Client: The target is a SET domain-containing protein from Flavobacteriales, possibly just one domain of it, and the binder is a nanobody, numbered sequentially along its chain.

Target: MDPDTIPLAEEEFLYTAVSGLPGAGQGLFTAVTLYKDEVIAIFRGERLSLKEAGARADRGLDRYFMELPDGTTLDAMGVQGFAKFANDAKGSSGTVLRNNAVIALDDGGHVCLRAKRRIRVGEEVLCDYGKRYWQRHAE

Starting design: EVQLVESGGGLVQAGGSLGLSCSASGLTDSLVLMGWYRQAPGKQREFVARIYIDGTTRYADTVKGRFTISRDNAKNTVYLQMNSLKPEDTAVYYCSSLDDSRNRYWGQGTLVTVSS

Predicted structure:
Amino acid sequence: MDPDTIPLAEEEFLYTAVSGLPGAGQGLFTAVTLYKDEVIAIFRGERLSLKEAGARADRGLDRYFMELPDGTTLDAMGVQGFAKFANDAKGSSGTVLRNNAVIALDDGGHVCLRAKRRIRVGEEVLCDYGKRYWQRHAE
Amino acid sequence: EVQLVESGGGLVQAGGSLGLSCSASGLTDSLVLMGWYRQAPGKQREFVARIYIDGTTRYADTVKGRFTISRDNAKNTVYLQMNSLKPEDTAVYYCSSLDDSRNRYWGQGTLVTVSS
């Protein structure tokens, strides 16, 4: 569908291991070289309108929200997948690691991780979740 | 031409152990992933174990704790140590690998028969 989709299942080339970011726990890693613009992984979850997201946020159910450029919200609570293991280098001060992926929509409208530059074999995949994500997860 | 050759299959009694190996030749790229799958008669091929180039491993739940995957990068060889074998482990075991150009390779398989 998206011309930048990798013709492998995610579990064939993605894996989790201890993150290189201090205190981040598990991180997402690639077993193959990834190239700019490729769709790395799909974020699973329920797509919410602004009104729906507001209602859940008022009930304190917004821990796993991801705000999208089109104004909708992805609620990733309780879902499986590899994309959720991607950490944000901006959430860890003092690291030399830099974000190498972005959250975007693929051609089918699915929320995905997309490589913003070449990511080498065995490198950690890191993406920018944005300010509202970090405001909800700041400790 | 890339070739994967499995060895070590055979007949073993339940509770026994068996070691498989798989050697790769004809490579033009590094193998970034090596693993084992198996297929019992009348069933779909299923994942058994996988090892990534950094040594990270994954196992199917049905073999976890009994099977150990390892690799020798200098020899381009992957191993599967199978302990506490059960009759349900009877299958043709296939070596598989992925190179950095995203080509997947398969061996021809080696038969493991576990008798009760």
């Amino acid at each position: 569908m998206d011309p930048d989709t990798i013709p492998l299942a995610e579990e064939e080339f993605l894996y989790t291991a201890v993150s290189g970011l201090p205190g981040a726990g598990q991180g997402l890693f690639t077993a193959v070289t990834l190239y700019k613009d490729e769709v790395i992984a799909i974020f699973r979850g329920e797509r919410l309108s602004l009104k729906e997201a507001g209602a859940r946020a008022d009930r304190g159910l917004d821990r796993y929200f991801m705000e999208l450029p089109d104004g909708t919200t992805l609620d990733a609570m309780g879902v499986q997948g590899f994309a959720k293991f991607a950490n944000d280098a901006k959430g860890s001060s003092g690291t030399v690691l830099r974000n190498n992926a972005v959250i975007a929509l693929d051609d089918g409208g699915h929320v995905c991780l997309r490589a913003k530059r070449r990511i080498r074999v065995g490198e950690e995949v890191l993406c920018d979740y944005g300010k509202r994500y970090w405001q909800r997860h700041a400790e | 031409e890339v070739q994967l050759v499995e060895s070590g299959g055979g007949l073993v009694q339940a509770g026994g152990s068996l070691g498989l190996s798989c050697s790769a030749s004809g490579l033009t790229d590094s193998l970034v992933l090596m693993g084992w799958y198996r297929q019992a008669p009348g069933k779909q091929r299923e994942f058994v174990a996988r090892i990534y180039i950094d040594g990270t491993t994954r196992y199917a739940d049905t073999v976890k704790g009994r099977f150990t995957i390892s690799r020798d990068n200098a020899k381009n060889t992957v191993y599967l140590q199978m302990n506490s074998l059960k009759p349900e482990d009877t299958a043709v075991y296939y070596c598989s690998s992925l190179d950095d150009s995203r080509n997947r390779y398969w061996g021809q398989g080696t038969l493991v028969t576990v008798s009760s």

How does it sit?

Consultant: All structures and effects here come from computation, not experiment. In CDR1, V32 rests against target A31 and V121. In CDR2, Y52, D54 and T56 gather around target Y15, on a strand, while R50 hydrogen-bonds to the backbone of target E11. In CDR3, L98 lies against target L8 and V32, and D100 and R102 hydrogen-bond to target T33 in a loop. R102 and R104 form salt bridges with target E38 and E12, respectively. This is our first baseline.

Client: What about V to T at position 32, I to R at 53, D to N at 54 and T to N at 56?

Consultant: Binder V32 contacts target A31 and V121, I53 grazes V121, and D54 and T56 touch Y15. The mutant ranks worse. T32 and N56 gain hydrogen bonds to the target backbone, but position 54 loses its bond to Y15 and N56 leaves that ring. Polar gains may not repay a looser hold on Y15.

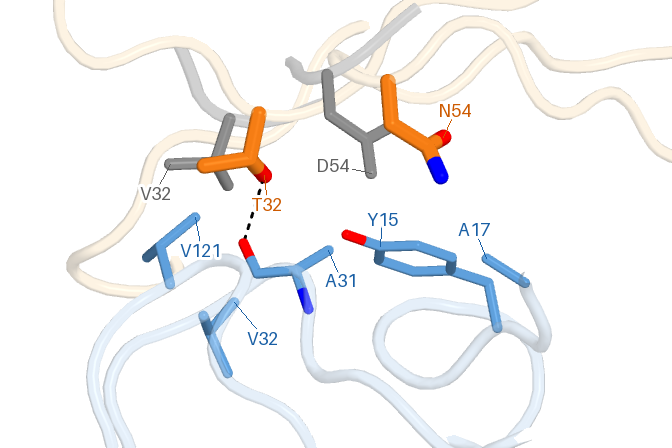
V to T at position 32 and D to N at 54 near target Y15, A31 and V121, with old side chains gray, new ones orange and target residues blue. Dashes in these pictures mark polar contacts in a single prediction; the discussion ignores those that don't recur across predictions.

Client: And R to L at position 50, Y to G at 52, D to S at 54 and R to A at 102?

Consultant: These residues contact target E11, Y15, A31 and E38, among others. Predicted affinity decreases sharply, and no reliable pose emerges. Shrinking them all probably removes too much packing and hydrogen bonding.

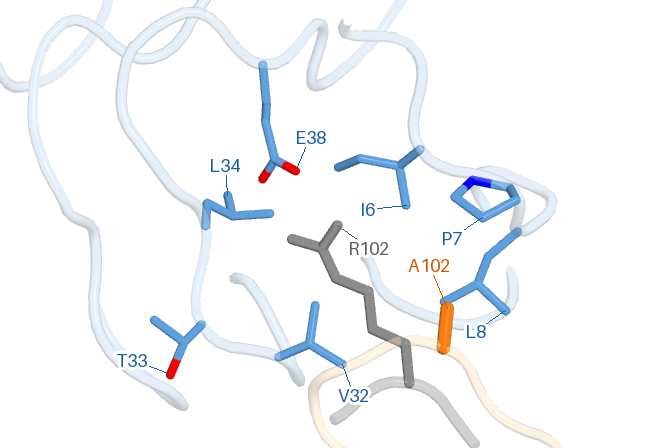
R to A at position 102, overlaid on the baseline pose, near target I6, T33 and E38.

Client: Suppose we make V to W at position 32 and L to N at 33.

Consultant: Binder V32 meets target A31 and V121, while L33 brushes E12. This is a poorer predicted binder. N33 bonds to the target's E12 backbone and touches A31, but W32 finds no stable contact, perhaps being too bulky for the valine's spot.

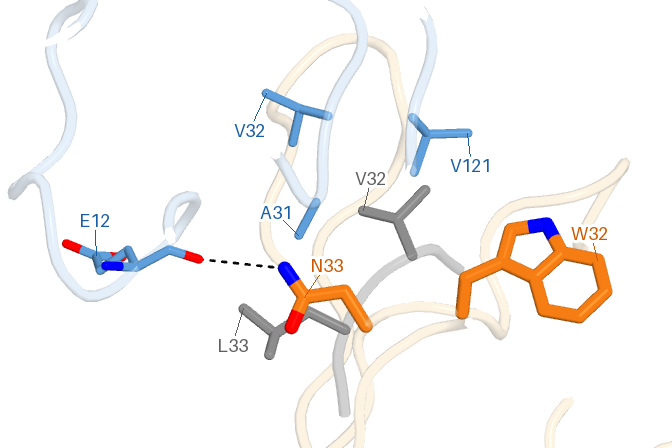
V to W at position 32 and L to N at 33 near target E12, A31 and V121.

Client: How about D to T at position 100 with R to N at 102?

Consultant: Both hydrogen-bond to target T33, and R102 also reaches I6, L8 and E38. The mutant ranks far worse, without a trustworthy pose. Short, neutral asparagine cannot form the salt bridge, which is one plausible cause.

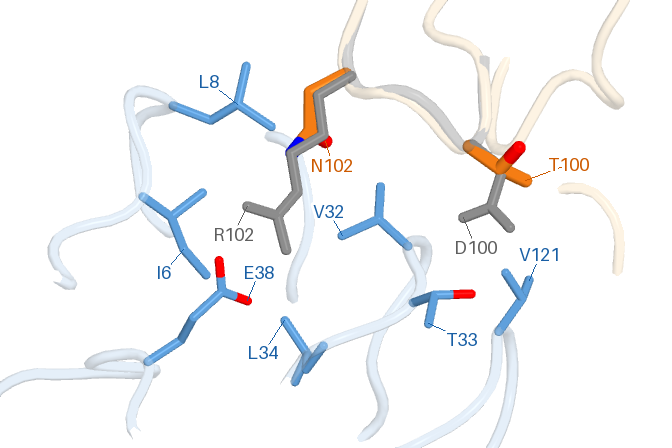
R to N at position 102 and D to T at 100, overlaid on the baseline pose, near target T33 and E38.

Client: Take L to F at position 33, R to Q at 50, D to N at 54 and R to Y at 102.

Consultant: The originals touch target E12 lightly and bond to E11, Y15 and E38, respectively. It is predicted to bind much more weakly, and its placement is uncertain. Removing two positive charges facing an acidic surface may be responsible.

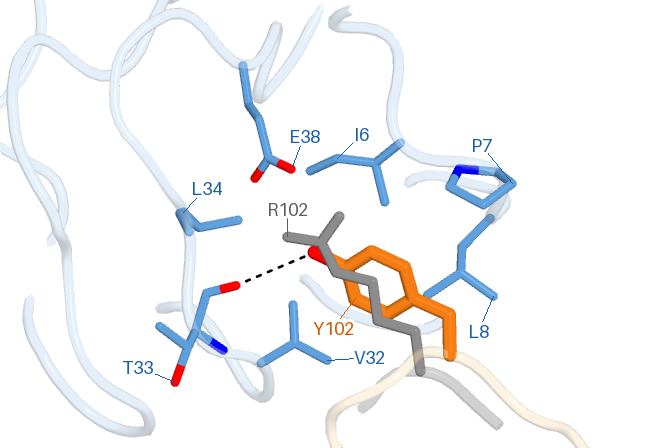
R to Y at position 102 near target I6, T33 and E38.

Client: What of D to F at position 29 and Y to F at 52?

Consultant: D29 has no lasting target contact, and Y52 lies against target Y15 and A31. Predicted affinity increases, making this the baseline. F52 adds target L14, while F29 remains off the interface. Binder V32 loses its contacts and D54 its hydrogen bond, but D100 gains target V121. Dropping the hydroxyl may suit this largely nonpolar patch, though neither substitution is tested alone.

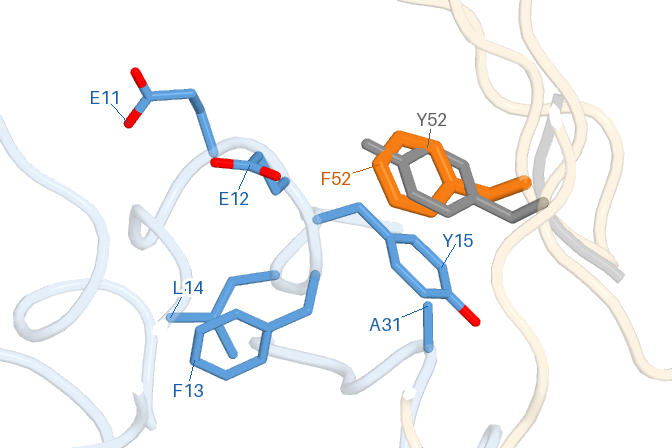
Y to F at position 52 near target L14, Y15 and A31.

Client: From there, D to P at position 54 and R to K at 102?

Consultant: D54 rests on target Y15; R102 touches target I6 and V32 and bonds to T33 and E38. The mutant ranks worse. Both replacements keep those contacts and K102 adds target L8, although binder T56 slips off Y15. The contacts offer no clear explanation.

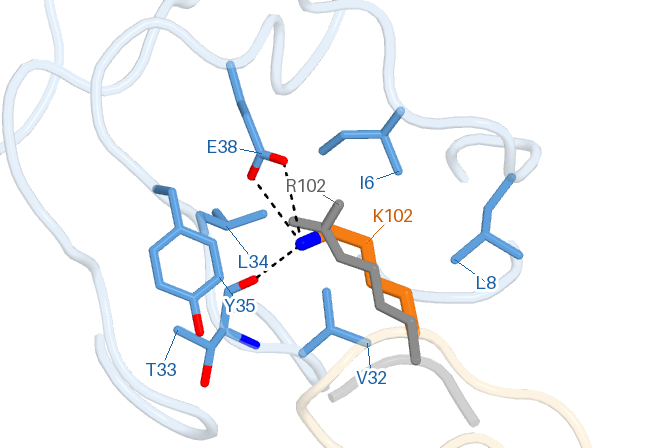
R to K at position 102 near target I6, L8, T33 and E38.

Client: Consider R to Y at position 50, D to W at 54, D to T at 100 and R to K at 102.

Consultant: These currently engage target E11 and E12, Y15, T33 and E38, in that order. It is a much poorer predicted binder, with no dependable pose. Two large rings might crowd CDR2, but the cause cannot be isolated.

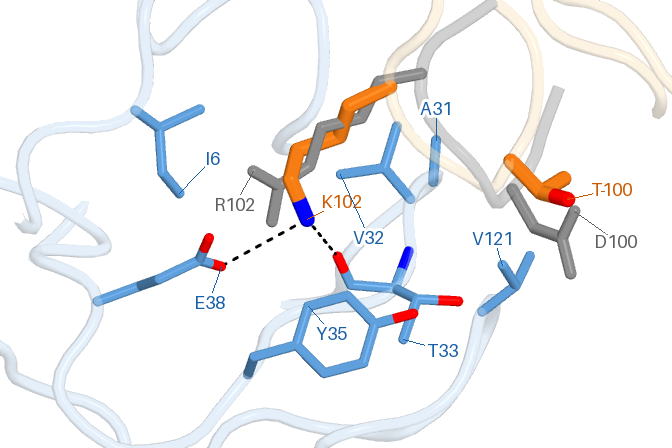
R to K at position 102 and D to T at 100 near target T33, E38 and V121.

Client: And L to F at position 33 with F to W at 52?

Consultant: L33 touches target A31, and F52 covers L14, Y15 and A31. Predicted affinity decreases steeply, leaving the pose unresolved. Enlarging two side chains that share A31 may overfill the space.

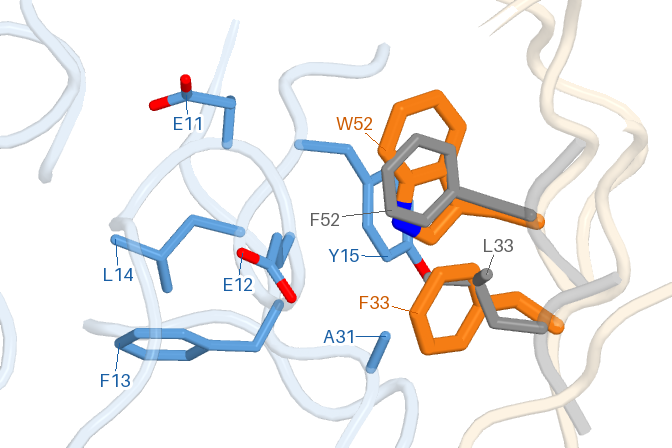
F to W at position 52 and L to F at 33 near target L14, Y15 and A31.

Client: What about I to V at position 53, D to K at 54, T to V at 56 and D to L at 100?

Consultant: I53 skims the target, D54 and T56 lean on its Y15, and D100 meets its T33 and V121. The mutant ranks far worse. Without a credible pose, contacts cannot tell us why.

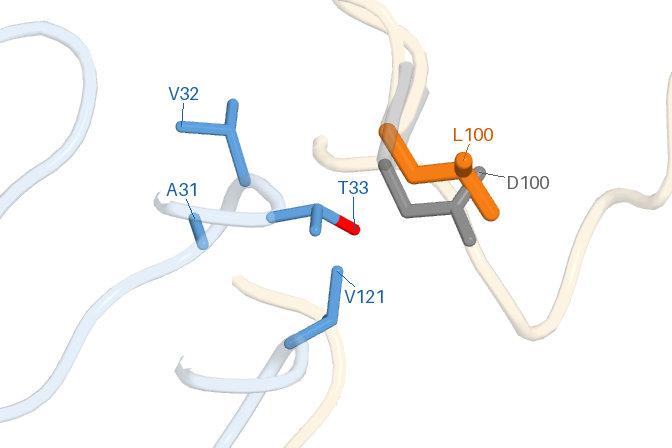
D to L at position 100 near target T33 and V121.

Client: How does F to L at position 52 fare with D to S at 100?

Consultant: F52 spans target L14, Y15 and A31, while D100 bonds backbone to backbone with T33 and touches V121. It is predicted to bind far more weakly, with no settled pose. Leucine is hydrophobic but may lack the flat surface this patch needs.

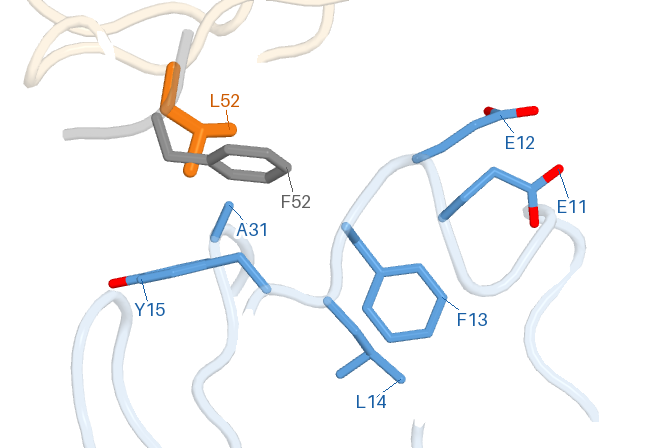
F to L at position 52 near target L14, Y15 and A31.

Client: Then T to Y at position 56 and R to W at 102?

Consultant: T56 contacts target Y15, and R102 lies along the T33 loop, paired with E38. This ranks much worse and cannot be placed reliably. Tryptophan offers bulk without charge, so it presumably cannot do the arginine's job.

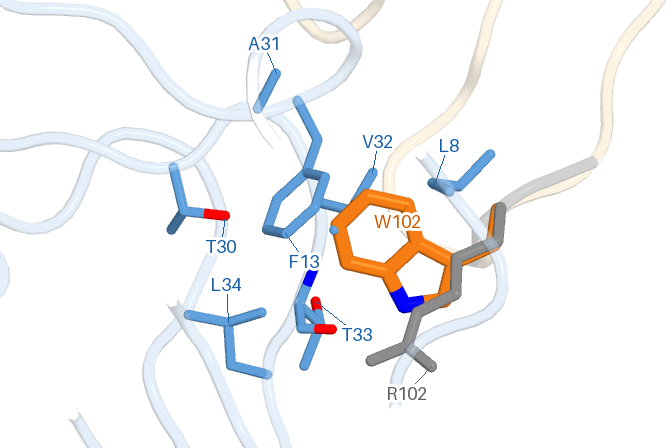
R to W at position 102, overlaid on the baseline pose, near target L8, V32 and T33.

Client: Take L to S at position 33, R to E at 50, R to H at 102 and R to E at 104.

Consultant: L33 touches target A31, and the arginines engage E11, E38 and E12. Predicted affinity decreases greatly, and no convincing pose appears. The new glutamates would face the target's own, making repulsion likely.

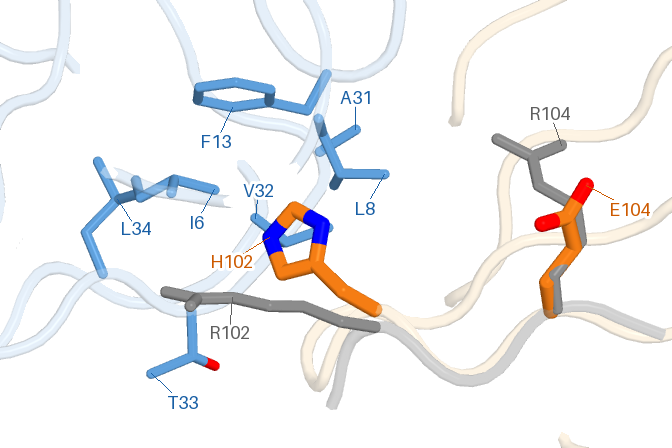
R to H at position 102 and R to E at 104, overlaid on the baseline pose, near target L8, F13 and T33.

Client: What about L to T at position 31, D to G at 54, L to I at 98 and R to F at 104?

Consultant: In order, they graze target V121, touch Y15, touch the target's V32 and pair with E12. The result is a far poorer predicted binder of uncertain pose. Giving up the E12 salt bridge could contribute.

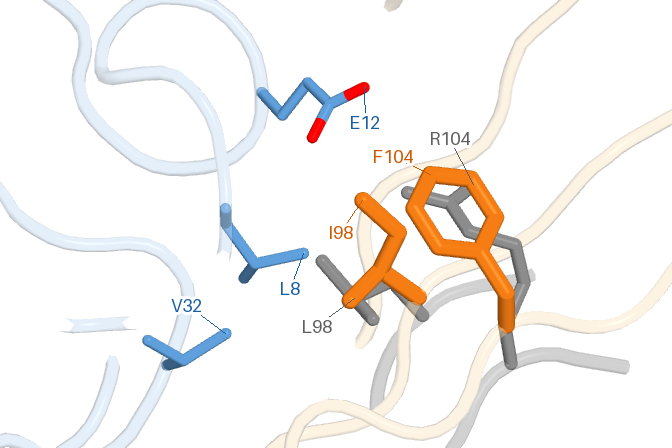
L to I at position 98 and R to F at 104 near target L8, E12 and V32.

Client: And L to T at position 33, R to I at 50, R to W at 58 and L to I at 98?

Consultant: L33 meets target A31, R50 bonds to E11, R58 brushes E11 and F82, and L98 touches target V32. The mutant ranks far worse. W58 settles against E11 and I98 trades target V32 for L8, but I50 cannot bond to the E11 backbone. That loss may outweigh the added packing.

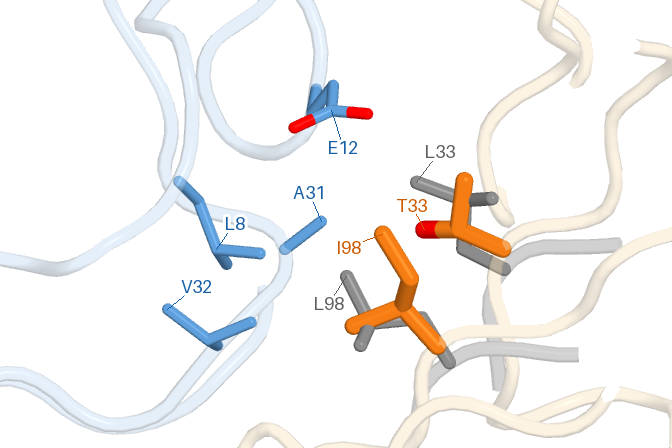
L to I at position 98 and L to T at 33 near target L8, E12, A31 and V32.

Client: Suppose L to V at position 33, D to P at 54, T to I at 56 and D to R at 100.

Consultant: L33 touches target A31, D54 and T56 contact Y15, and D100 meets T33 and V121. It is predicted to bind more tightly and becomes the baseline. P54 and I56 give Y15 nonpolar neighbors, and R100 keeps the aspartate's contacts. V33 only grazes the target, while F52 extends to target E12 and F13, and L98 to L8. Smaller valine may make room for F52, and arginine may suit the acidic target, but the credit is shared.

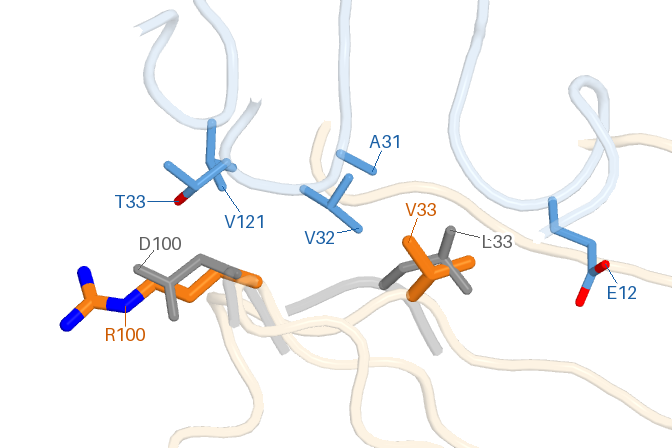
D to R at position 100 and L to V at 33 near target E12, A31, T33 and V121.

Client: What about I to P at position 53 and R to K at 102?

Consultant: I53 just reaches target V121, while R102 contacts target I6, L8, V32, T33 and E38. Predicted affinity is essentially unchanged, so the baseline stays. P53 is also peripheral, and K102 preserves the arginine's contacts, probably because it too is long and positive.

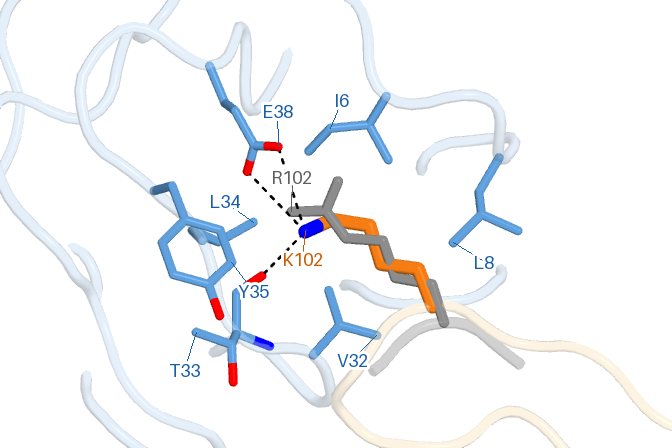
R to K at position 102 near target I6, L8, T33 and E38.

Client: Which design is best overall?

Consultant: The baseline carrying F29, V33, F52, P54, I56 and R100. It ranks far better than the start, with a moderately confident predicted interface.

Final design: EVQLVESGGGLVQAGGSLGLSCSASGLTFSLVVMGWYRQAPGKQREFVARIFIPGITRYADTVKGRFTISRDNAKNTVYLQMNSLKPEDTAVYYCSSLDRSRNRYWGQGTLVTVSS

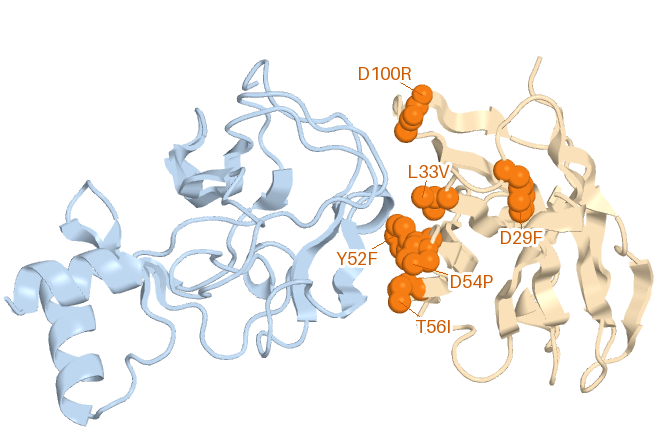
The final complex, with the target pale blue, the binder pale orange and side chains differing from the start as orange spheres.

Client: So what does this target want?

Consultant: The predictions favor phenylalanine at binder position 52, spread over target E12 to Y15 and A31, with nonpolar residues at 54 and 56 against Y15. They favor leucine at 98 against target L8 and V32, and arginines at 50 and 104 for the E11 backbone and the E12 charge. Position 102 needs a long, positive side chain reaching target E38; arginine is safest, since lysine holds level in only one combination. Position 100 bonds to target T33 through its backbone, yet only aspartate and arginine appear there in well-ranked designs.

Because substitutions come in groups, individual roles remain inferences. Still, the predictions argue against removing or reversing the charges at 50, 102 and 104, making 52 larger or nonaromatic, and putting bulky rings at binder positions 32 and 33.